Side-chain requirements of an antibody Fv against a clostridial tetraphosphatase

A phenylalanine set in a helix is the only aromatic residue on the surface considered here, which is otherwise a mixture of aliphatic, polar and charged residues from helices and a short loop. The surface belongs to the target, a bis(5'-nucleosyl)-tetraphosphatase (symmetrical) from Clostridia, and the sequence used may represent one domain of it.

Target sequence: MTEREKIRLLQEMISQKRLKHSLAVRDVAVDLAKEYGADIKKARTAGLLHDSAKGISNDNLLQMAQEFGIVVDDVISTVPSLLHGPIGAKLVQKEFGIEDKEILNAIKIHTLGAEEMTILEKIIFIADYIEPNRTCAGLDELRKKARVNLDSAIRIACDRTLKYHIRNEDLIHPQTLATRNAFLRKDG

Starting antibody Fv: VH: EVQLVQSGAEVKKPGSSVKVSCKASGGSFSISSFSWVRQAPGQGLEWMGGILVILGSTNYAQKFQGRVTITADESTSTAYMELSSLRSEDTAVYYCARAGLPDEPLLESWGQGTLVTVSS VL: NFMLTQPHSVSESPGKTVTISCTRSSGSIGSNAVYWYQQRPGSAPTTVIYRNDKRASGVPDRFSGSIDSSSNSASLTISGLKTEDEADYYCQSADSNGKILVFGGGTKLTVL

A model of the two together, with the target as the first chain:
């Protein structure tokens, strides 16, 4: 399946606004892969396809989790949108024929991260956060940091996510904190 | 481009059932949602129900609950609507329609329609 | 369950502007997006407006959609009427979960 064919199929799965974001994440992921010596083709594919499940309602995400055997903890049952990573990985495999486990895992964990991440997984995590269509304050500094110290950028992104959820009185998934702490330790 | 081709016109007796098919080409069938919409002669559009193929999950308008069954066959890329206990009031053109996105209410692509006539 | 109520018919002269209303019986019109379809005799419906106010591909900019929370209604407005606009028009929306779809009764537009 060519990239043009992937984009055509994505247009039937996600909104135009979400497709614009996915194209931007693809481009940032490619640039970061060049900077850090990661696999450029895998970064392109994972970045392009990472939000494939964003067109799916919360009720259907929960039903798909049951169908696909994906574990739903108490936070996820309350915030089913957190399933778009794991469900996205299954949809990318089923609909795009992607079997590369590194690509699939980068998509699976892109929202919450993990304590141990491959360079590709780190790239997709941060590319999703910093792509140029994002207009949050302070992102220019984080974009610069991402090009020189990926682990530090990931920690900062986790800090910003935690602060955002605290301000909005949202439930916080423990994995965001675990990712943050792991990358704080790497930062020294 | 998504195309929907429906089975041909049918003439049915009261009390029988009809099953209309809708063959989809283009796009991904499994992630698609399909609706069935009918239109009696000189009347408006009436949503009957729909299916999200990958889950096999269905929703039906209350009016048709118990009489309509919507199914899909991934191996043939075909959606089906079966209406039982037919009455003369069920005489209508039956359309299948594909949603623009999996969970969006927009019915973006439409089949050509299938005339079902119920008469004695 | 809810209903969408449209006028049965509207008419206006070429070059003029017509507005077709779509009133929701229960729940807020703003809570679920409204879609508008055009249907010519013998043909399947086609999309004119999606998500309240966005024109479908190929639809002229003289077609517009809006919502009004105070009257709990949506409107399709067609300016610069042409004889080719003569058709039936349907609004459509969904319940809060997006699972049950409801069409308005339809409006026959006549261009005299």
């Amino acid at each position: 399946m060519t990239e043009r064919e992937k984009i055509r199929l994505l247009q039937e799965m996600i909104s135009q606004k979400r497709l614009k974001h996915s194209l931007a994440v693809r481009d940032v992921a490619v640039d970061l892969a060049k900077e850090y010596g990661a696999d450029i083709k895998k970064a392109r594919t994972a970045g392009l396809l990472h939000d494939s499940a964003k067109g799916i309602s919360n009720d259907n995400l929960l039903q798909m989790a049951q169908e696909f055997g994906i574990v739903v903890d108490d936070v996820i049952s309350t915030v089913p949108s957190l399933l778009h990573g794991p469900i996205g990985a299954k949809l990318v495999q089923k609909e795009f024929g992607i079997e590369d486990k590194e690509i699939l895992n980068a998509i699976k964990i892109h929202t919450l991260g993990a304590e141990e991440m491959t360079i590709l997984e780190k790239i997709i995590f941060i590319a999703d956060y910093i792509e140029p269509n994002r207009t949050c304050a302070g992102l220019d500094e984080l974009r610069k940091k991402a090009r020189v110290n990926l682990d530090s950028a990931i920690r900062i992104a986790c800090d910003r996510t935690l602060k955002y959820h605290i301000r909005n009185e949202d439930l916080i998934h423990p994995q965001t904190l675990a990712t943050r702490n792991a990358f704080l330790r790497k930062d020294g | 481009e998504v195309q929907l081709v429906q089975s041909g016109a049918e003439v049915k007796k009261p009390g029988s059932s009809v099953k209309v098919s809708c063959k989809a080409s283009g796009g991904s069938f499994s992630i698609s949602s399909f609706s069935w919409v009918r239109q009696a002669p000189g009347q408006g559009l009436e949503w009957m129900g729909g299916i999200l193929v990958i889950l096999g999950s269905t929703n039906y308008a209350q009016k048709f609950q118990g009489r309509v069954t919507i199914t899909a066959d991934e191996s043939t890329s075909t959606a089906y609507m079966e209406l039982s206990s037919l009455r003369s009031e069920d005489t209508a053109v039956y359309y299948c329609a594909r949603a623009g996105l999996p969970d969006e209410p927009l019915l973006e692509s439409w089949g050509q329609g299938t005339l079902v006539t119920v008469s004695s | 369950n809810f209903m969408l109520t449209q006028p049965h018919s509207v008419s206006e002269s070429p070059g003029k502007t017509v507005t077709i209303s779509c009133t929701r019986s229960s729940g807020s019109i703003g809570s679920n997006a409204v879609y508008w379809y055009q249907q010519r005799p013998g043909s399947a419906p086609t999309t004119v407006i999606y998500r309240n106010d966005k024109r479908a591909s190929g639809v002229p900019d003289r077609f517009s959609g809006s919502i009004d929370s105070s009257s709990n209604s949506a409107s399709l407005t067609i300016s610069g009427l042409k004889t080719e606009d003569e058709a039936d028009y349907y609004c459509q929306s969904a319940d809060s979960n997006g699972k049950i779809l409801v069409f308005g009764g339809g409006t026959k537009l006549t261009v005299l």

All structures, and all gains and losses in binding, are computed estimates rather than measurements. Binder residues carry H: or L: for the heavy or light chain, while target residues have no prefix. Numbering is sequential along each chain. Each design is made from, and compared with, the parent sequence, meaning the best design so far.

1. The changes H:I31→Q + H:L52→Y + H:G100→N span the three heavy-chain CDRs. In the starting design, H:I31 rests against L91, H:L52 lies on N60 and H:G100 grazes E12. By the model's reckoning, the variant is a far weaker binder than the parent sequence. It has no reliable bound arrangement, so the cost of a polar residue beside L91 cannot be separated from that of added bulk elsewhere.

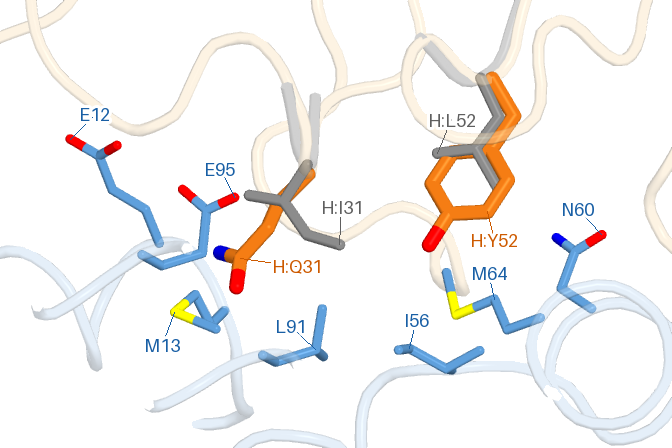
H:I31→Q and H:L52→Y laid onto the parent pose, with old side chains gray, new ones orange and target residues, including N60, M64 and L91, blue. The close-ups each come from a single predicted structure, whose polar contacts are dashed; the text counts only contacts that most of the models share.

2. H:P102→K replaces a CDR-H3 proline that touches M13. With this change applied, predicted binding is reduced. The lysine lies along G55, I56 and S57, bonds backbone to backbone with G55 and hydrogen-bonds to N58. The binder also shifts: H:L55 trades N60 for E67, H:R98 loses its salt bridge to E12, and H:D103 its bond to the S57 backbone. These losses, perhaps with the loss of proline's rigidity, appear to outweigh the gains.

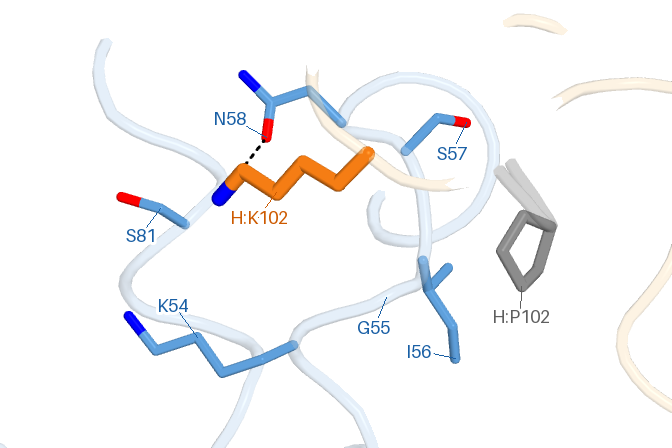
H:P102→K near G55, I56, S57 and N58, with the parent laid onto the new pose.

3. H:S28→R + H:S30→G + H:S57→D replaces the CDR-H1 serines that hydrogen-bond to E95 and a CDR-H2 serine that brushes Q63. In silico, affinity declines steeply, and the binder cannot be placed with confidence. Removing the hydroxyl partners of E95 is a plausible cause, although no change is isolated.

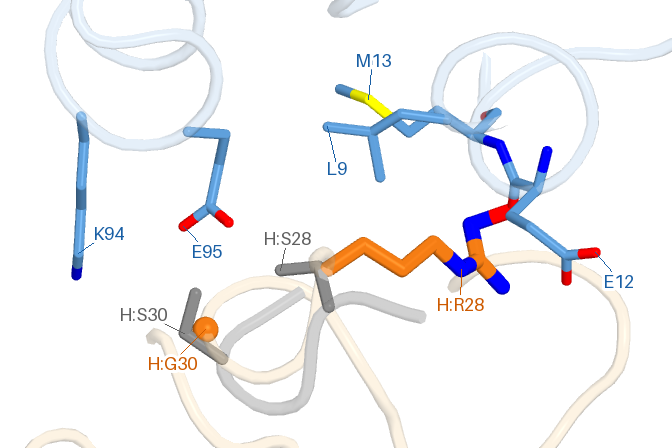
H:S28→R and H:S30→G with L9, E12, M13, K94 and E95.

4. In H:G27→R + H:L101→V, the outgoing glycine only just reaches E12, while the leucine lies across E12, M13, I14 and S15. One would expect this variant to bind much more weakly than the parent sequence. No dependable complex emerges. Arginine may be too large for the glycine's place, or valine too short for the leucine's.

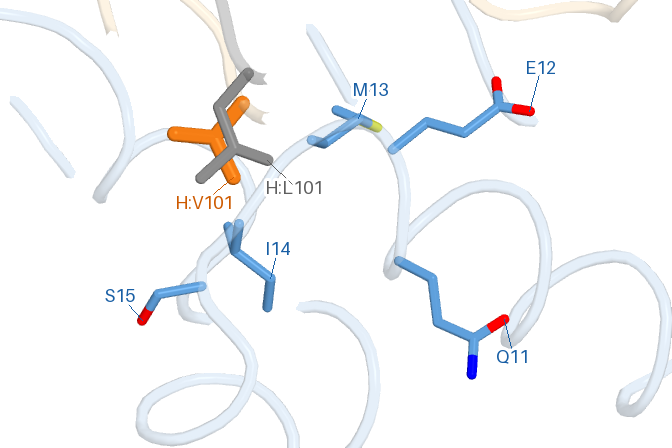
H:L101→V beside the target stretch from Q11 to S15.

5. H:G100→Y puts an aromatic ring on the CDR-H3 glycine that skims E12. If the binder undergoes this change, its complex is predicted to form far less readily, and its position on the target becomes uncertain. The loop probably needs glycine's small size or backbone freedom here, which would also fit the asparagine in design 1.

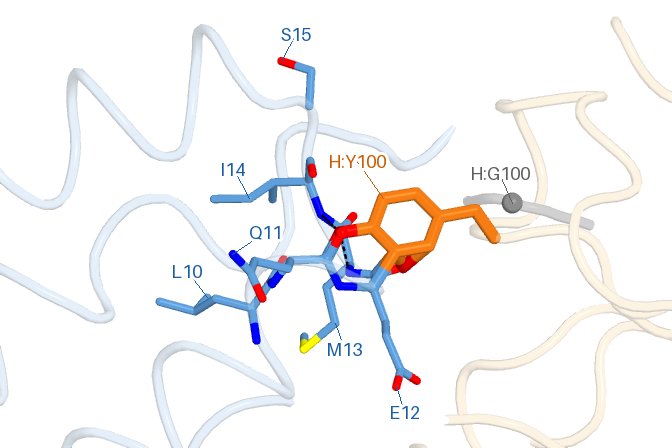
H:G100→Y beside the target stretch from L10 to S15.

6. H:S28→D exchanges a serine hydrogen-bonded to E95 for an acid. As a result, much of the computed affinity is lost, and no convincing bound structure remains. The likely reason is repulsion, since a carboxylate replaces a hydrogen-bond donor near both E95 and E12.

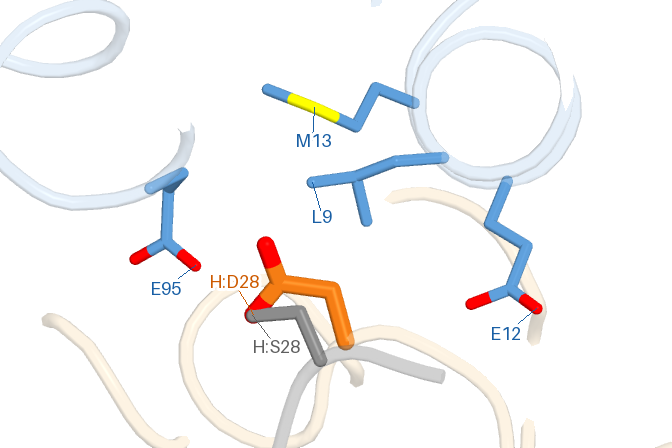
H:S28→D laid onto the parent pose, with L9, E12, M13 and E95.

7. H:S30→K + H:I31→T + H:L52→P alters residues that meet E95, L91 and N60, respectively. The model rates this design a much weaker binder and gives it no trustworthy placement. Lysine could in principle pair with E95, but threonine offers L91 less nonpolar surface and proline may distort CDR-H2. Their separate effects are unknown.

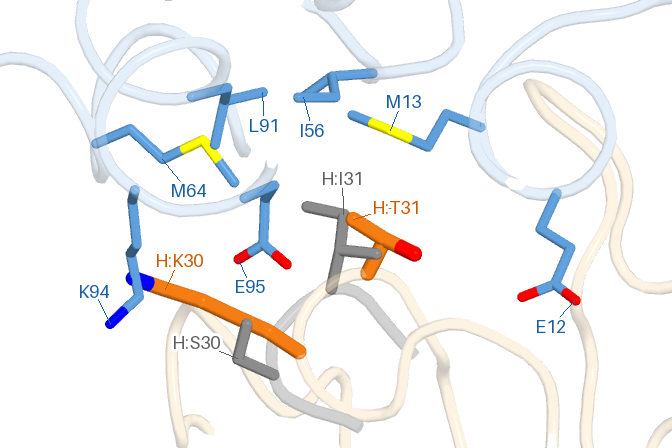
H:S30→K and H:I31→T laid onto the parent pose, near I56, L91, K94 and E95.

8. H:S28→V + H:P102→K + H:E104→P replaces a serine bonded to E95, the proline on M13 and a glutamate with no lasting target contact. With these changes applied, modelled binding is enhanced, and this design becomes the parent sequence. H:V28 nestles against L9, M13 and E95, H:K102 hydrogen-bonds to the backbones of K54 and G55, and H:P104 rests on S57. Elsewhere, the H:G27 backbone bonds to E12, H:I31 reaches I56 and H:I54 meets F68. In exchange, H:R98 loses its salt bridge to E12, H:L55 leaves N60 and H:L101 leaves I14. Because the lysine alone is unfavorable in design 2, the gain seems to need one or both of its companions. Valine plausibly suits the nonpolar L9 and M13, and proline may brace CDR-H3.

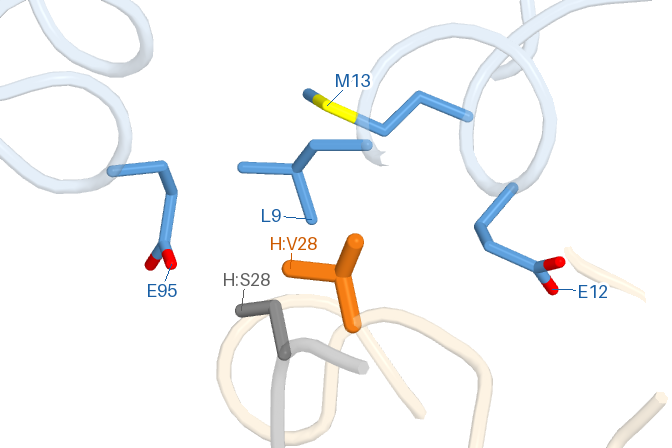
H:S28→V among L9, E12, M13 and E95.

9. H:G27→R now changes only the glycine whose backbone bonds to E12. In silico, affinity falls far below that of the new parent sequence. The arginine lies against M1, and neighboring H:V28 loses L9, M13 and E95. A large side chain here apparently dislodges this part of CDR-H1, which may also contribute to design 4.

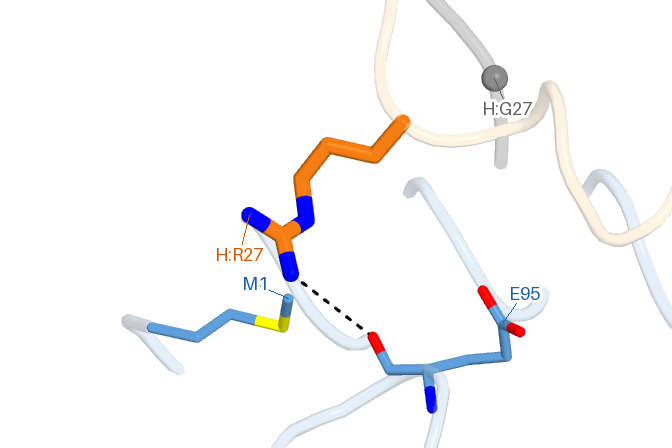
H:G27→R with M1 and E95, the parent laid onto the new pose.

10. H:P104→N replaces the proline resting on S57. One would expect the variant to hold the target far more weakly. Asparagine finds no stable partner, H:I31 parts from I56, H:I54 parts from F68, and the parent's backbone hydrogen bond between H:L101 and S57 disappears. Such scattered losses suggest that proline maintains a loop shape on which the wider interface depends.

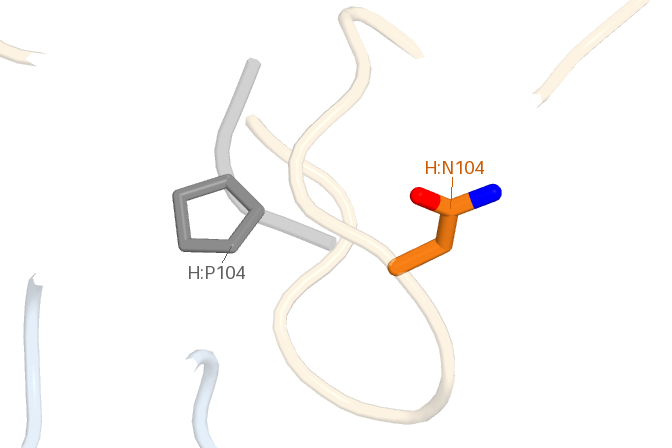
H:P104→N, with the parent laid onto the new pose and no target residue near enough to draw.

11. H:P105→T + L:A33→G alters residues in CDR-H3 and CDR-L1, neither in sustained contact with the target. If the binder undergoes both changes, its complex is expected to form more readily, and both are carried forward. The new residues make no sustained contact either, so the interface does not explain the gain, and neither change can be credited alone.

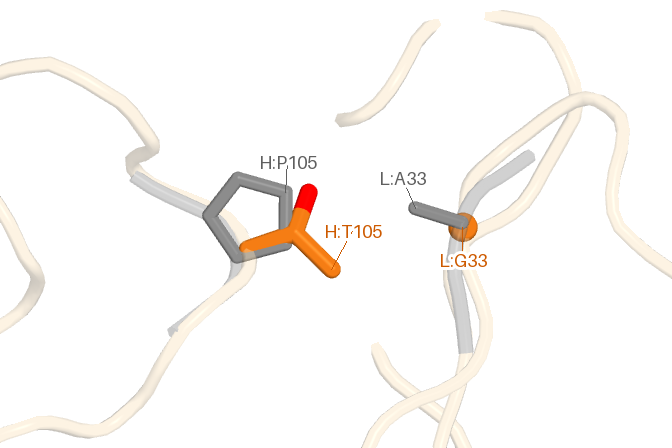
H:P105→T and L:A33→G, with no target residue close enough to show.

12. H:A99→Q lengthens a CDR-H3 residue that has no persistent partner on the target. As a result, predicted affinity is gained, and the glutamine enters the parent sequence. It too lacks such a partner. An indirect effect on the loop is possible, but the contacts supply no reason.

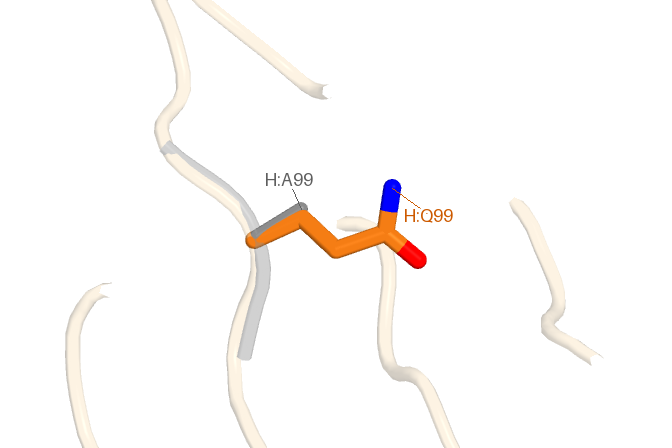
H:A99→Q, with no target residue within drawing range.

13. H:I54→V removes one carbon from a CDR-H2 side chain that touches M64, F68 and K94. By the model's reckoning, the variant is a weaker binder than the parent sequence. Valine keeps only M64, which H:I31 now also touches. Isoleucine's extra reach is probably needed to cover the F68 ring and the side chain of K94.

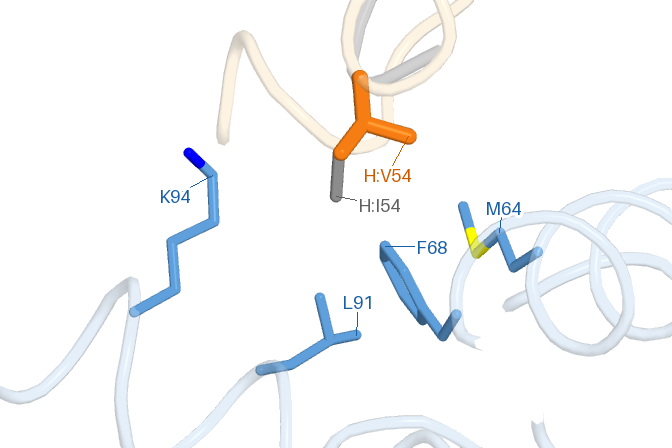
H:I54→V with M64, F68, L91 and K94.

14. H:I31→Y + H:L101→K replaces an isoleucine lodged among M13, I56 and L91, and a leucine that touches M13 and bonds backbone to backbone with S57. With the pair applied, computed binding is greatly reduced, and no credible complex is found. A bulky ring or a charge could each disrupt this nonpolar cluster.

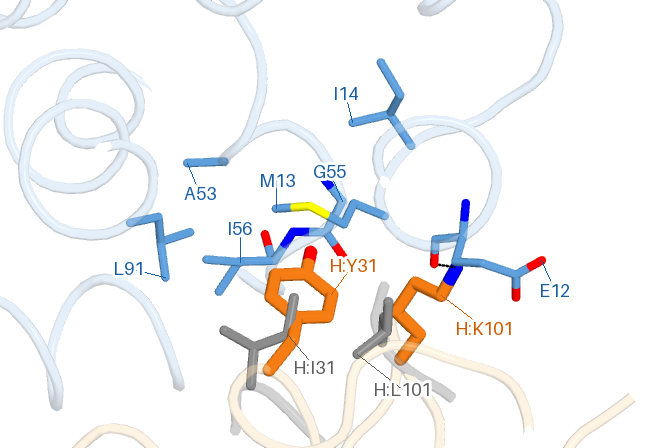
H:I31→Y and H:L101→K near M13, G55, I56 and L91.

15. H:L101→F changes the same leucine alone, keeping a hydrophobic residue at the position that meets M13 and S57. In silico, affinity drops sharply relative to the parent sequence. Phenylalanine touches M13 and G55, but its backbone no longer bonds to S57. H:K102 also loses its backbone bond to G55, and H:I31 leaves I56. The ring seems to pry CDR-H3 from the target loop, suggesting that shape matters as well as hydrophobicity.

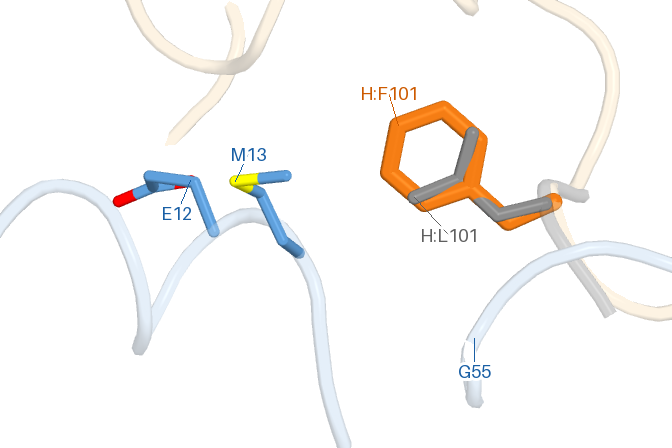
H:L101→F with E12, M13 and G55.

16. H:L52→V + H:P104→A shrinks the residues that lie on N60 and S57. One would expect this variant to bind much less tightly than the parent sequence. Valine scarcely reaches N60, and alanine has no steady hold on the target. Either loss could matter, and the second echoes design 10.

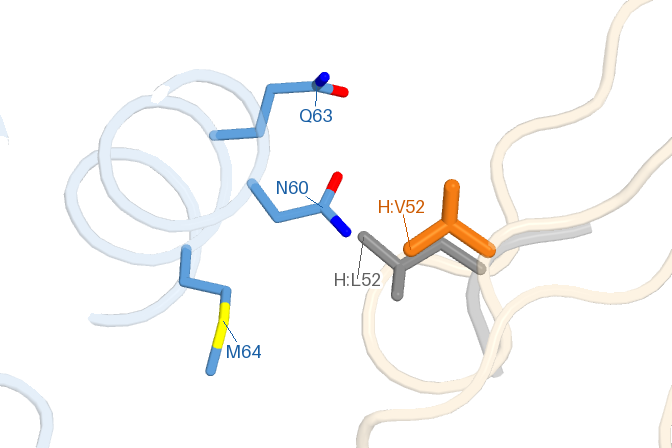
H:L52→V with N60, Q63 and M64.

The best sequence overall is design 12, which carries H:S28→V + H:A99→Q + H:P102→K + H:E104→P + H:P105→T + L:A33→G. It is predicted to bind far better than the starting design, and its interface is modelled with confidence.

Final sequence: VH: EVQLVQSGAEVKKPGSSVKVSCKASGGVFSISSFSWVRQAPGQGLEWMGGILVILGSTNYAQKFQGRVTITADESTSTAYMELSSLRSEDTAVYYCARQGLKDPTLLESWGQGTLVTVSS VL: NFMLTQPHSVSESPGKTVTISCTRSSGSIGSNGVYWYQQRPGSAPTTVIYRNDKRASGVPDRFSGSIDSSSNSASLTISGLKTEDEADYYCQSADSNGKILVFGGGTKLTVL

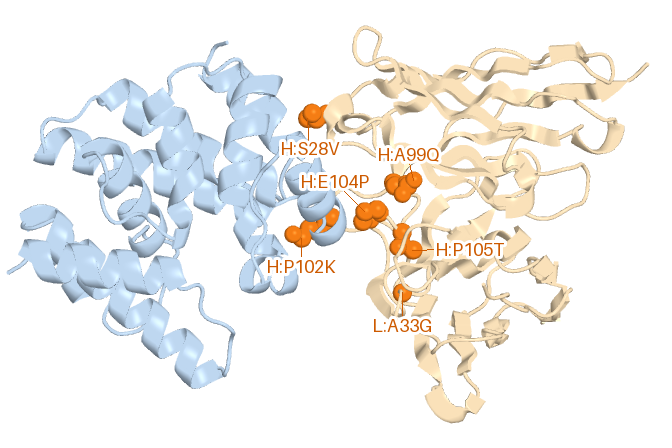
The final complex, with the target pale blue, the binder pale orange and side chains that differ from the start as orange spheres.

The predictions favor a heavy-chain interface of medium-sized aliphatic side chains. H:V28, H:I31 and H:L101 gather around M13, with the valine extending to L9 and the isoleucine to I56 and L91. H:I54 and H:L55 cover M64 and F68, while H:L52 lies on N60. Polar contacts complete the site: H:S30 bonds to E95, the H:G27 backbone bonds to E12, and framework H:E74 forms a salt bridge with K94, although it sits near the like charge of E95. The target loop from K54 to S57 is held largely through its backbone, by H:L101 and H:K102, with H:P104 against S57. The lysine is favored only in the company of H:V28 and H:P104. Away from direct contact, H:Q99 and the pairing of H:T105 with L:G33 are also favored.

The same predictions argue against large residues in place of H:G27 or H:G100, an acid at H:28, a shorter side chain at H:54, an aromatic ring at H:101 and removal of the proline at H:104. As modelled, this target prefers closely fitted nonpolar side chains, carried on loops that keep their backbone hydrogen bonds to it.